The target is a transcriptional regulator from Bacillaceae, or possibly one domain of it.

Target sequence: MYYYGERKPLKERMEEKEKEILGVIAKLLKKGNHPPSVREITRAAGMNSTSTTFEYLKRLQKKGLIDWEPKKIRTLKIIKKESSAE

Starting antibody Fv, numbered sequentially along each chain (heavy residues take H:, light residues L:, and target residues no prefix): VH: EVQLQQSGAELVKPGASVKISCKASGYRFAIYIMNWVKQSRGKSLEWIGYIEPVYDSTNYNQRFKGKATLTVDKSSSTAYIQLNSLTSEDSAVYYCARASIAKGNAMDYWGQGTSVTVSS VL: DIVMTQTTSSLSASLGDRVTISCRASQDIDDDLNWYQQKPDGTVKLLLYYASRLQSGVPSRFSGSGSGTDYSLTISNLEPEDIATYYCQQTYKTPYTFGGGTKLEIK

This is the structural model for those sequences.
């Protein structure tokens, strides 16, 4: 379903962008020799703002979908460990 | 240990509906995609669709739109497939299978399968 | 829809052999190619993802190769537990699609 003339609800638009960015990260990690930078993700996702990109990375991190070492985005990884879900 | 435990075999009449459960354990249910796969006797595997629990969103194979409905209950870590208006063509084994985008959406753990037999 | 073709439907080999199972995609799938093993009892396991990456717990005698449209699974040093049907699958584009399967028998 698409919306013509009216925008989708904000929550839905943000979640769609989150999934898009996660897909970009997965492609970069699949092909690259190193974890991507925020700038590389921004360019690959067709976005104009690294600060906006980083806001989405924080949303993905909060959901547990990605992680990185503090202040070292070049350690970014997609979470794939099997851990207890309790 | 990742486990996916499916509900038991179903013997049903044409026109009925069934709902198959897939209870997950040993991992964080919400952040993994759950796929459903059909296999008719003697045939290959056929992808039905997936559900993303974290986003409560679905993606269906067009061939199964209207036939299958995918849902989740995150509080019980359980995924469901409901099959409607059953015919003999729906007789098959149905699998749930977990996937992660980190593995290119490969289905890394599978349930044991649930046999559905639609009696004529 | 992307068609996945496994032209060999059945394969017979001896213990200790090396066998290769082929899979062709109807278009470039950029290594989004997975291999599954289905045992006679119906149990399904992931062997390989991204064409050549080994799933945790899978013996190293399983390996994958290929790119673009042509992929293969190699099993070296065949063991009795390798009696199964092997499926390739693409996850490049929905609907995800499987090959027709290759049944491996040990003679």
């Amino acid at each position: 379903m698409y919306y013509y003339g009216e925008r989708k609800p904000l929550k839905e638009r943000m979640e769609e962008k989150e999934k898009e960015i996660l897909g970009v990260i997965a492609k970069l990690l699949k092909k690259g020799n190193h974890p991507p930078s925020v700038r590389e993700i921004t360019r690959a996702a067709g976005m104009n703002s690294t600060s906006t990109t980083f806001e989405y990375l924080k949303r993905l991190q909060k959901k547990g979908l990605i992680d990185w070492e503090p202040k070292k985005i070049r350690t970014l990884k997609i979470i794939k460990k099997e851990s207890s879900a309790e | 240990e990742v486990q996916l435990q499916q509900s038991g075999a179903e013997l049903v009449k044409p026109g009925a509906s069934v709902k198959i459960s897939c209870k997950a354990s040993g991992y964080r249910f919400a952040i993994y995609i759950m796929n459903w796969v059909k296999q008719s006797r003697g045939k290959s595997l056929e992808w039905i669709g997936y559900i993303e629990p974290v986003y409560d969103s679905t993606n269906y194979n067009q061939r199964f739109k209207g036939k299958a409905t995918l849902t989740v209950d995150k509080s019980s870590s359980t995924a469901y497939i409901q099959l409607n208006s059953l015919t003999s063509e729906d007789s098959a084994v149905y699998y749930c299978a977990r996937a992660s985008i980190a593995k290119g959406n490969a289905m890394d753990y599978w349930g044991q399968g649930t046999s559905v037999t639609v009696s004529s | 829809d992307i068609v996945m073709t496994q032209t060999t439907s059945s394969l017979s080999a001896s213990l200790g052999d090396r066998v290769t199972i082929s899979c062709r995609a109807s278009q470039d799938i950029d290594d989004d190619l997975n291999w599954y093993q289905q045992k006679p009892d119906g149990t399904v396991k992931l062997l390989l993802y991204y064409a050549s990456r080994l799933q945790s717990g899978v013996p190293s005698r399983f390996s994958g190769s290929g790119s673009g449209t042509d992929y293969s699974l190699t099993i070296s040093n065949l063991e009795p537990e390798d009696i199964a049907t092997y499926y390739c699958q693409q996850t490049y584009k929905t609907p995800y699609t499987f090959g027709g399967g290759t049944k491996l028998e040990i003679k």

All structures and binding effects described here are inferred by computation, and none has been observed experimentally.

Trial 1 combines H:E52F, H:S100Y, H:A102S and H:K103D, and ranks better than the starting design. In CDR-H2, H:Phe52 gives up the glutamate's salt bridge with Lys19 and packs against Lys19, Leu22 and Leu65. In CDR-H3, H:Ser100 only grazes Ile79, whereas H:Tyr100 lies against Ile78 and Ile79 and hydrogen-bonds to the Ile79 backbone. H:Ser102 keeps the alanine's contact with Ile78 but loses Lys80, and position 103 has no steady contact either way. Covering nonpolar surface with aromatic rings plausibly helps, although no single mutation can be credited. This variant becomes the current lead.

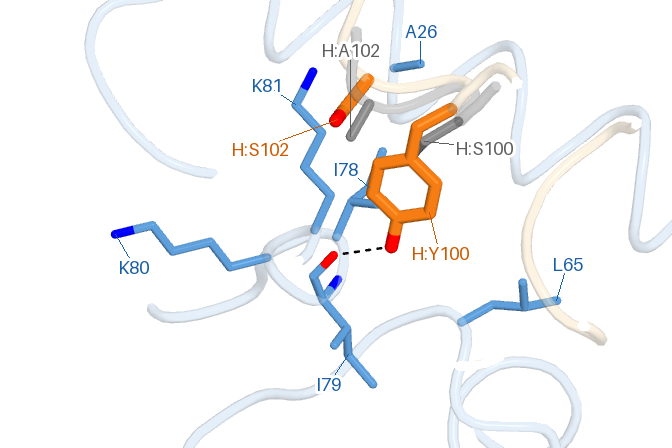
H:S100Y and H:A102S near target Ile78, Ile79 and Lys80, with old side chains in gray, new ones in orange and target residues in blue. In every panel, a dashed line is a polar contact in that particular model; the discussion ignores those that don't recur across predictions.

Trial 2 introduces H:Y32M, H:V54N, H:I101P and H:S102R, and ranks far worse than the current lead. No reliable binding pose emerges, so only the old contacts offer clues. H:Tyr32 hydrogen-bonds to Glu82, H:Val54 rests on Lys63, H:Ile101 fits against Leu22, Ala26 and Ile78, and H:Ser102 touches Ile78. Methionine lacks the tyrosine hydroxyl, proline constrains the loop, and arginine brings positive charge to a lysine-rich surface. Any of these, or the polar asparagine, could contribute.

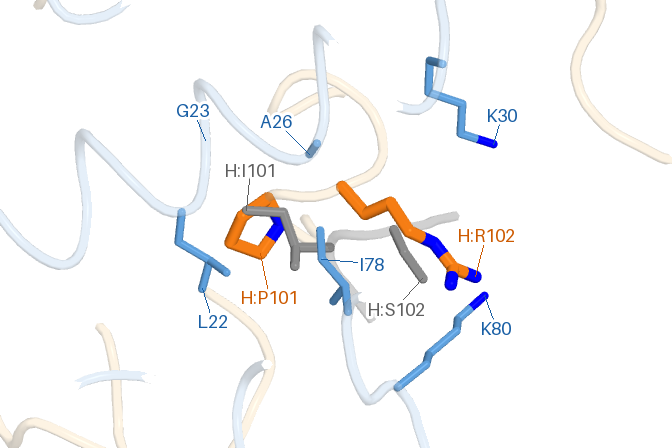
H:S102R and H:I101P with target Leu22, Ala26, Ile78 and Lys80.

Trial 3 tests L:D30L in CDR-L1, which is expected to reduce affinity. L:Asp30 forms salt bridges with Lys30 and Lys31 on a target helix. Leucine preserves the backbone hydrogen bond to Lys30 but cannot pair with either charge, which probably explains the decline. Elsewhere, H:Tyr27 loses contact with Glu82. The aspartate stays.

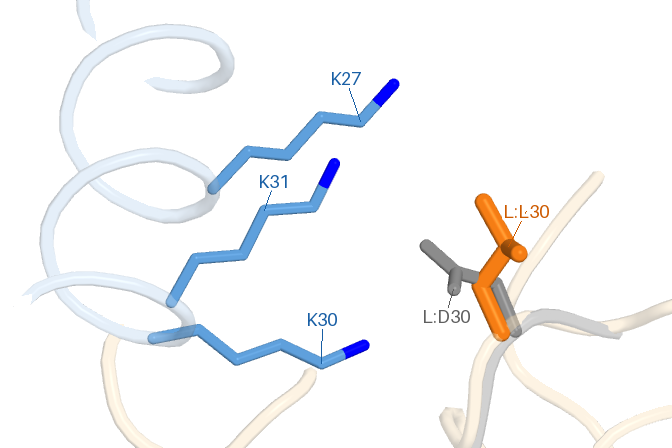
L:D30L beside target Lys27, Lys30 and Lys31.

In trial 4, L:K93N leaves the ranking essentially unchanged. Neither lysine nor asparagine at this CDR-L3 position makes steady contact with the target, so removing the charge seems to matter little. The mutation is not kept.

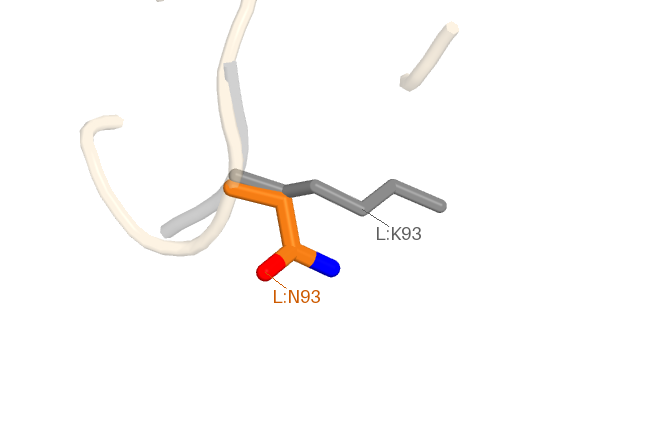
L:K93N, with no target residue close enough to be drawn.

Trial 5 makes L:Y50L in CDR-L2 and ranks about level with the current lead. Leucine leans on Lys30 as tyrosine does, while H:Phe52 loses its contact with Lys19. The hydrocarbon stem of a lysine can pack against aliphatic or aromatic groups, so a ring appears unnecessary here. The lead retains tyrosine.

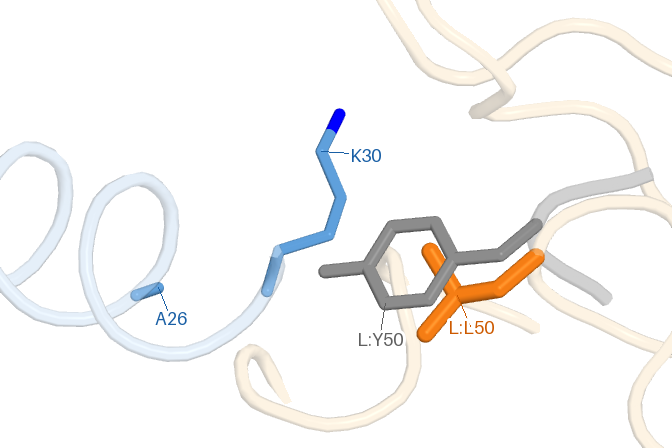
L:Y50L beside target Ala26 and Lys30.

Trial 6, H:G26N in CDR-H1, is computed to be roughly neutral. The glycine just brushes Glu82, and the asparagine just brushes Ser84. Neither makes a substantial interaction, and the lead is unchanged.

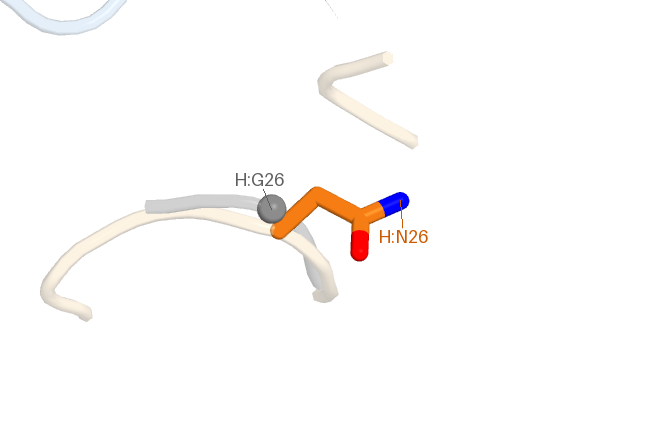
H:G26N, with no target residue near enough to show.

Trial 7 introduces L:D32G, which is expected to enhance affinity. L:Asp32 forms a salt bridge with Lys30, whereas glycine has no steady contact. Elsewhere, framework residue H:Val2 gains packing against Ser83 and a hydrogen bond from its backbone to Ser84, while H:Tyr55 loses Leu65. The local contacts do not explain the improvement, although a small adjustment of the complex may let the heavy chain engage the target's C-terminal tail. A salt bridge, then, is not always worth preserving. This variant becomes the current lead.

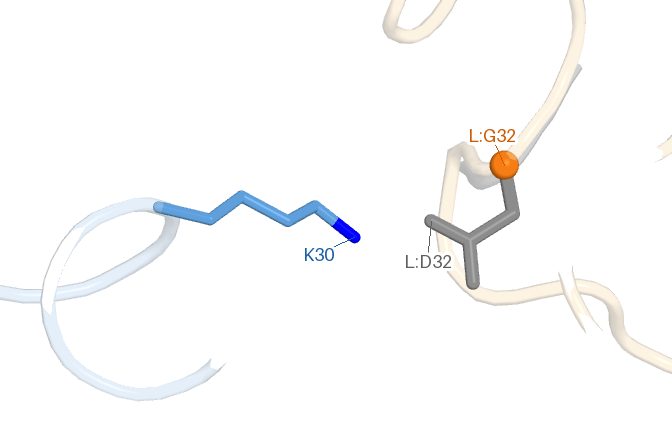
L:D32G and target Lys30.

Trial 8 brings together H:G26N, H:Y100D, H:Y109H and L:Y50W, and is computed to be strongly unfavorable. In the lead, H:Tyr100 packs against Ile78, Ile79 and Lys81 and bonds to the Ile79 backbone; aspartate merely skims Lys80. H:Tyr109 lies along Ser83 and Ser84 and bonds to the Ser84 backbone, contacts that histidine does not sustain. L:Trp50 still meets Lys30, and H:Asn26 remains peripheral. H:Asp103 gains a salt bridge with Lys80, but H:Val2 releases the tail. Losing the heavy-chain tyrosines is the likeliest cause, though neither is tested alone.

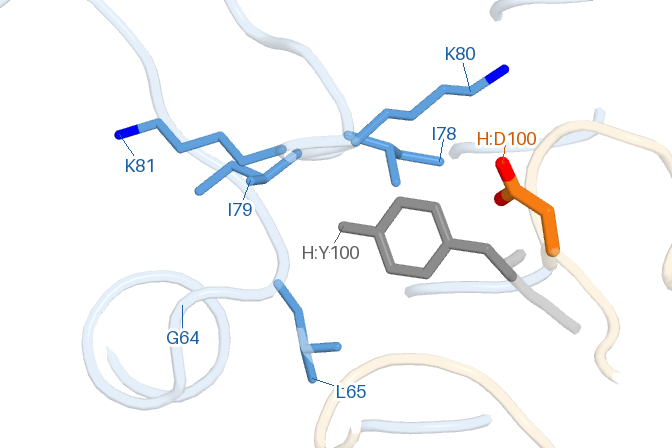
H:Y100D beside target Ile78, Ile79, Lys80 and Lys81.

With H:Y100P, H:D103R, H:N105Y and L:Y92D, trial 9 ranks far worse than the current lead. Proline keeps none of the contacts of H:Tyr100. H:Asp103, which in this lead forms a salt bridge with Lys81, becomes an arginine with no steady partner, consistent with repulsion between like charges. H:Tyr105 comes just within reach of Gly23, and CDR-L3 position 92 stays off the interface. The pose shifts and the H:Val2 contacts disappear, so the damage may extend well beyond the mutated sites.

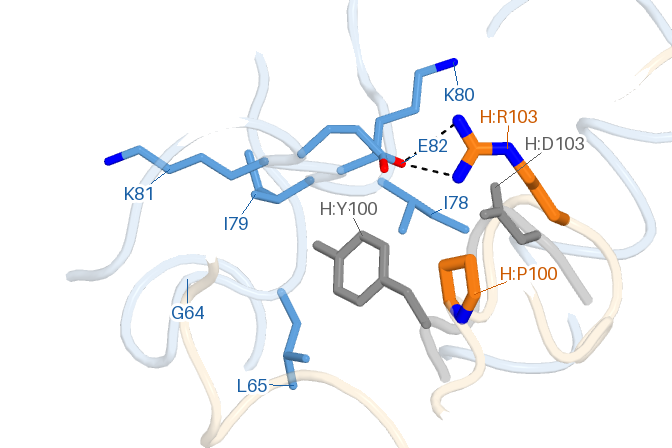
H:Y100P and H:D103R alongside the target loop from Ile78 to Glu82.

Trial 10 combines H:N105Y, L:Y92D and L:K93N, and is expected to reduce affinity greatly. None of these positions contacts the target steadily, before or after. H:Arg28 gains Lys81 and H:Tyr100 gains Lys80, but H:Val2 again leaves the tail, and the H:Arg28 backbone loses its bond to Glu82. The contacts do not explain so large a drop. An indirect effect on the binder's loops is possible, and since L:K93N alone is neutral in trial 4, the other mutations are more suspect.

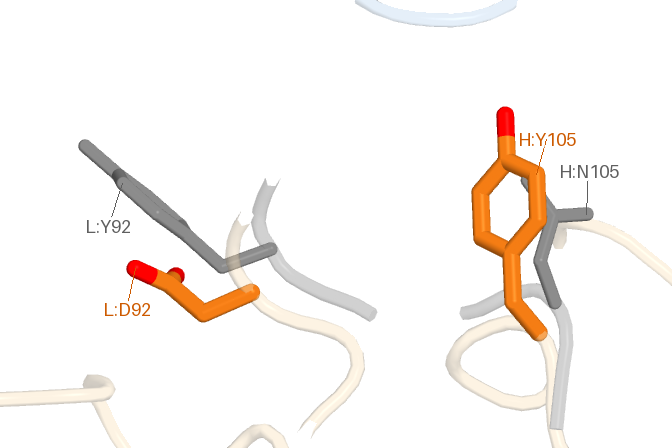
H:N105Y and L:Y92D, with no target residue close enough to appear.

Trial 11 makes H:Y27R, H:S102Y and H:D108Y, and the result ranks worse. H:Tyr102 extends the serine's Ile78 contact to Leu22 and Ala26 and bonds to the Leu65 backbone. However, H:Tyr108 replaces a salt bridge to Lys81 with simple packing, and H:Arg27 trades packing on Glu82 for a bond through its own backbone. H:Arg98 gains a salt bridge with Glu82, while H:Val2, H:Arg28 and H:Tyr32 lose hydrogen bonds to the tail. Disturbing this polar network may outweigh the added packing. The lead stands.

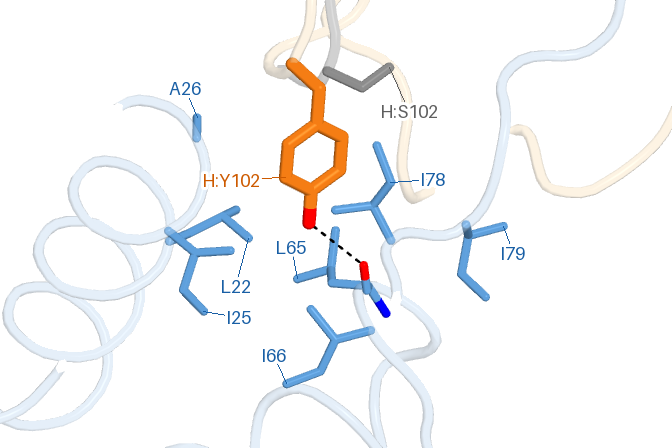
H:S102Y among target Leu22, Ala26, Leu65 and Ile78.

Trial 12 changes CDR-H3 with H:A99G, H:S102E and H:N105Y, and is computed to be favorable. Position 102 moves its contact from Ile78 to Lys80, and the new glutamate hydrogen-bonds to the Lys81 backbone. An acidic side chain should suit these neighboring lysines, although it forms no salt bridge. Position 99 has no steady contact either way, and H:Tyr105 only grazes Leu22. H:Glu102 offers the most direct explanation, but the glycine may also help by freeing the loop. H:N105Y is evidently tolerated here, which turns suspicion in trial 10 toward L:Y92D. All three mutations enter the current lead.

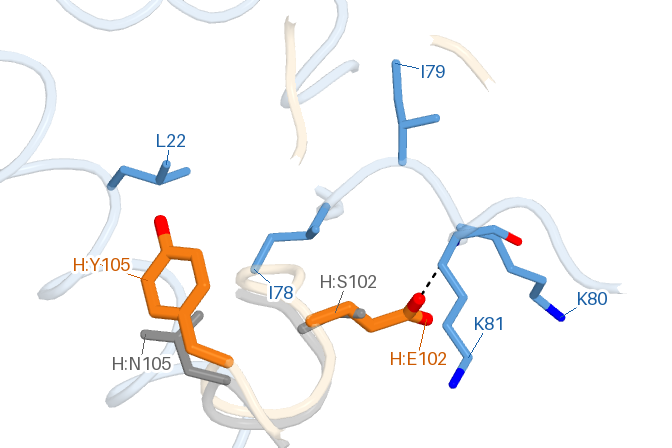
H:S102E and H:N105Y with target Leu22, Ile78, Lys80 and Lys81.

In trial 13, H:F52W, H:I101L, H:D108L and L:S56V are expected to reduce affinity sharply. H:Trp52 adds Leu22 to the phenylalanine's Lys19 contact, and CDR-L2 position 56 remains without a partner. H:Leu101 keeps Leu22 and Ala26 but loses Ile78, suggesting that the branching of isoleucine matters. H:Leu108 forfeits the salt bridge with Lys81, as tyrosine does in trial 11, and the H:Val2 contacts also go. Positions 101 and 108 are plausible sources of the loss, but their effects cannot be separated.

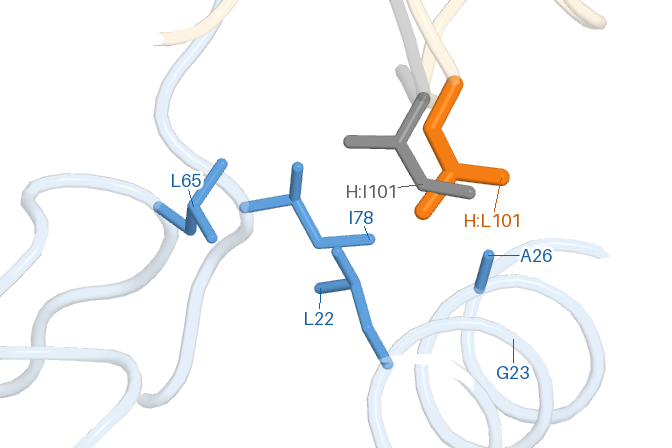
H:I101L beside target Leu22, Ala26 and Ile78.

Trial 14 tests H:V54Q alone and ranks far worse, with no dependable pose. In the lead, H:Val54 packs against Lys63. The pose is also lost in trial 2, which places asparagine here. The site therefore seems to prefer a compact nonpolar side chain to a polar amide, although one modest contact does not fully account for such sensitivity.

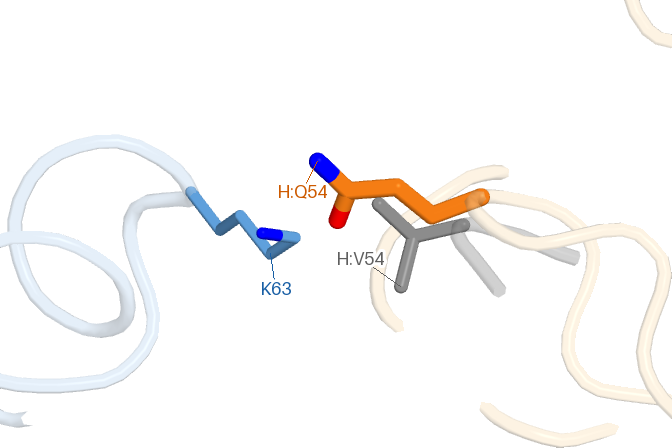
H:V54Q, laid onto the earlier design's pose, beside target Lys63.

Trial 15 introduces H:I31V, H:Y32L and H:Y100E, a combination computed to be highly unfavorable. H:Val31 preserves the contact with Leu65. H:Leu32 loses the tyrosine's packing on Lys81 and its hydrogen bonds to the side chain and backbone of Glu82. H:Glu100 gives up Ile78, Lys81 and the Ile79 backbone bond; it pairs with Lys80 but also lies near the like-charged Glu82. The pose shifts, with H:Gly26 and H:Tyr27 bonding to Ser83 as H:Val2 lets go. The new interactions apparently cannot replace those of the tyrosines.

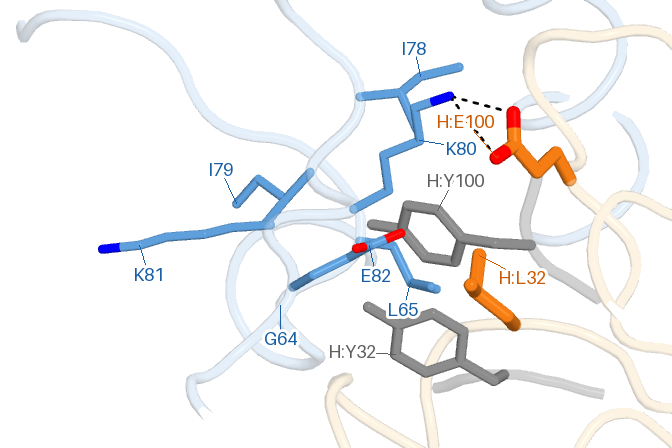
H:Y100E and H:Y32L beside target Ile78, Ile79, Lys80, Lys81 and Glu82.

The best design is the lead from trial 12, which ranks far better than the start and has a confidently predicted interface. It differs from the start by H:E52F, H:A99G, H:S100Y, H:A102E, H:K103D, H:N105Y and L:D32G.

Its sequence is: VH: EVQLQQSGAELVKPGASVKISCKASGYRFAIYIMNWVKQSRGKSLEWIGYIFPVYDSTNYNQRFKGKATLTVDKSSSTAYIQLNSLTSEDSAVYYCARGYIEDGYAMDYWGQGTSVTVSS VL: DIVMTQTTSSLSASLGDRVTISCRASQDIDDGLNWYQQKPDGTVKLLLYYASRLQSGVPSRFSGSGSGTDYSLTISNLEPEDIATYYCQQTYKTPYTFGGGTKLEIK

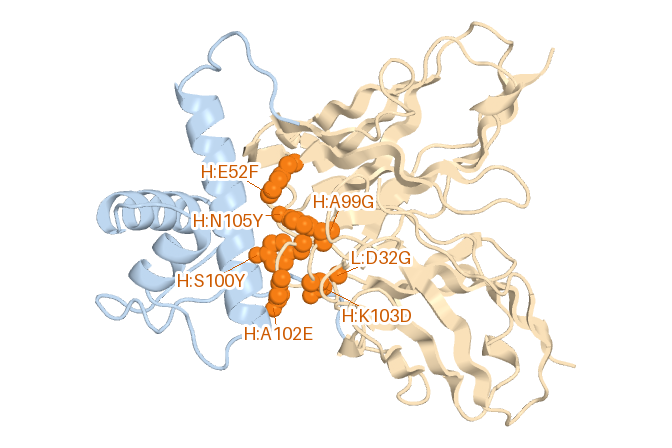
The final complex, with the target in pale blue, the binder in pale orange and side chains that differ from the start as orange spheres.

Against this target, the predictions favor nonpolar packing on the helices and the adjoining isoleucine-bearing loop. H:Ile101 fits against Leu22, Ala26 and Ile78, while H:Tyr100 both covers Ile78 and bonds to the Ile79 backbone. In CDR-H2, the favored arrangement has H:Phe52 on Lys19, compact H:Val54 on Lys63, and H:Tyr55 spanning Glu15, Glu18, Lys19 and Lys63. The target's lysines suit well-placed acids: H:Glu102 by Lys80, H:Asp103 and H:Asp108 at Lys81, and L:Asp30 at Lys31. The tail from Glu82 to Ser84 is held by packing and hydrogen bonds from H:Tyr32, H:Tyr109, H:Arg28 and H:Val2.

The predictions disfavor a polar amide at H:54 and leucine at L:30, and they prefer glycine to aspartate at L:32 despite the lost salt bridge. With less certainty, because these mutations occur only in combinations, they argue against replacing the tyrosines at H:32, H:100 and H:109, altering H:Ile101, removing the acid at H:108, placing arginine at H:102 or H:103, and introducing aspartate at L:92.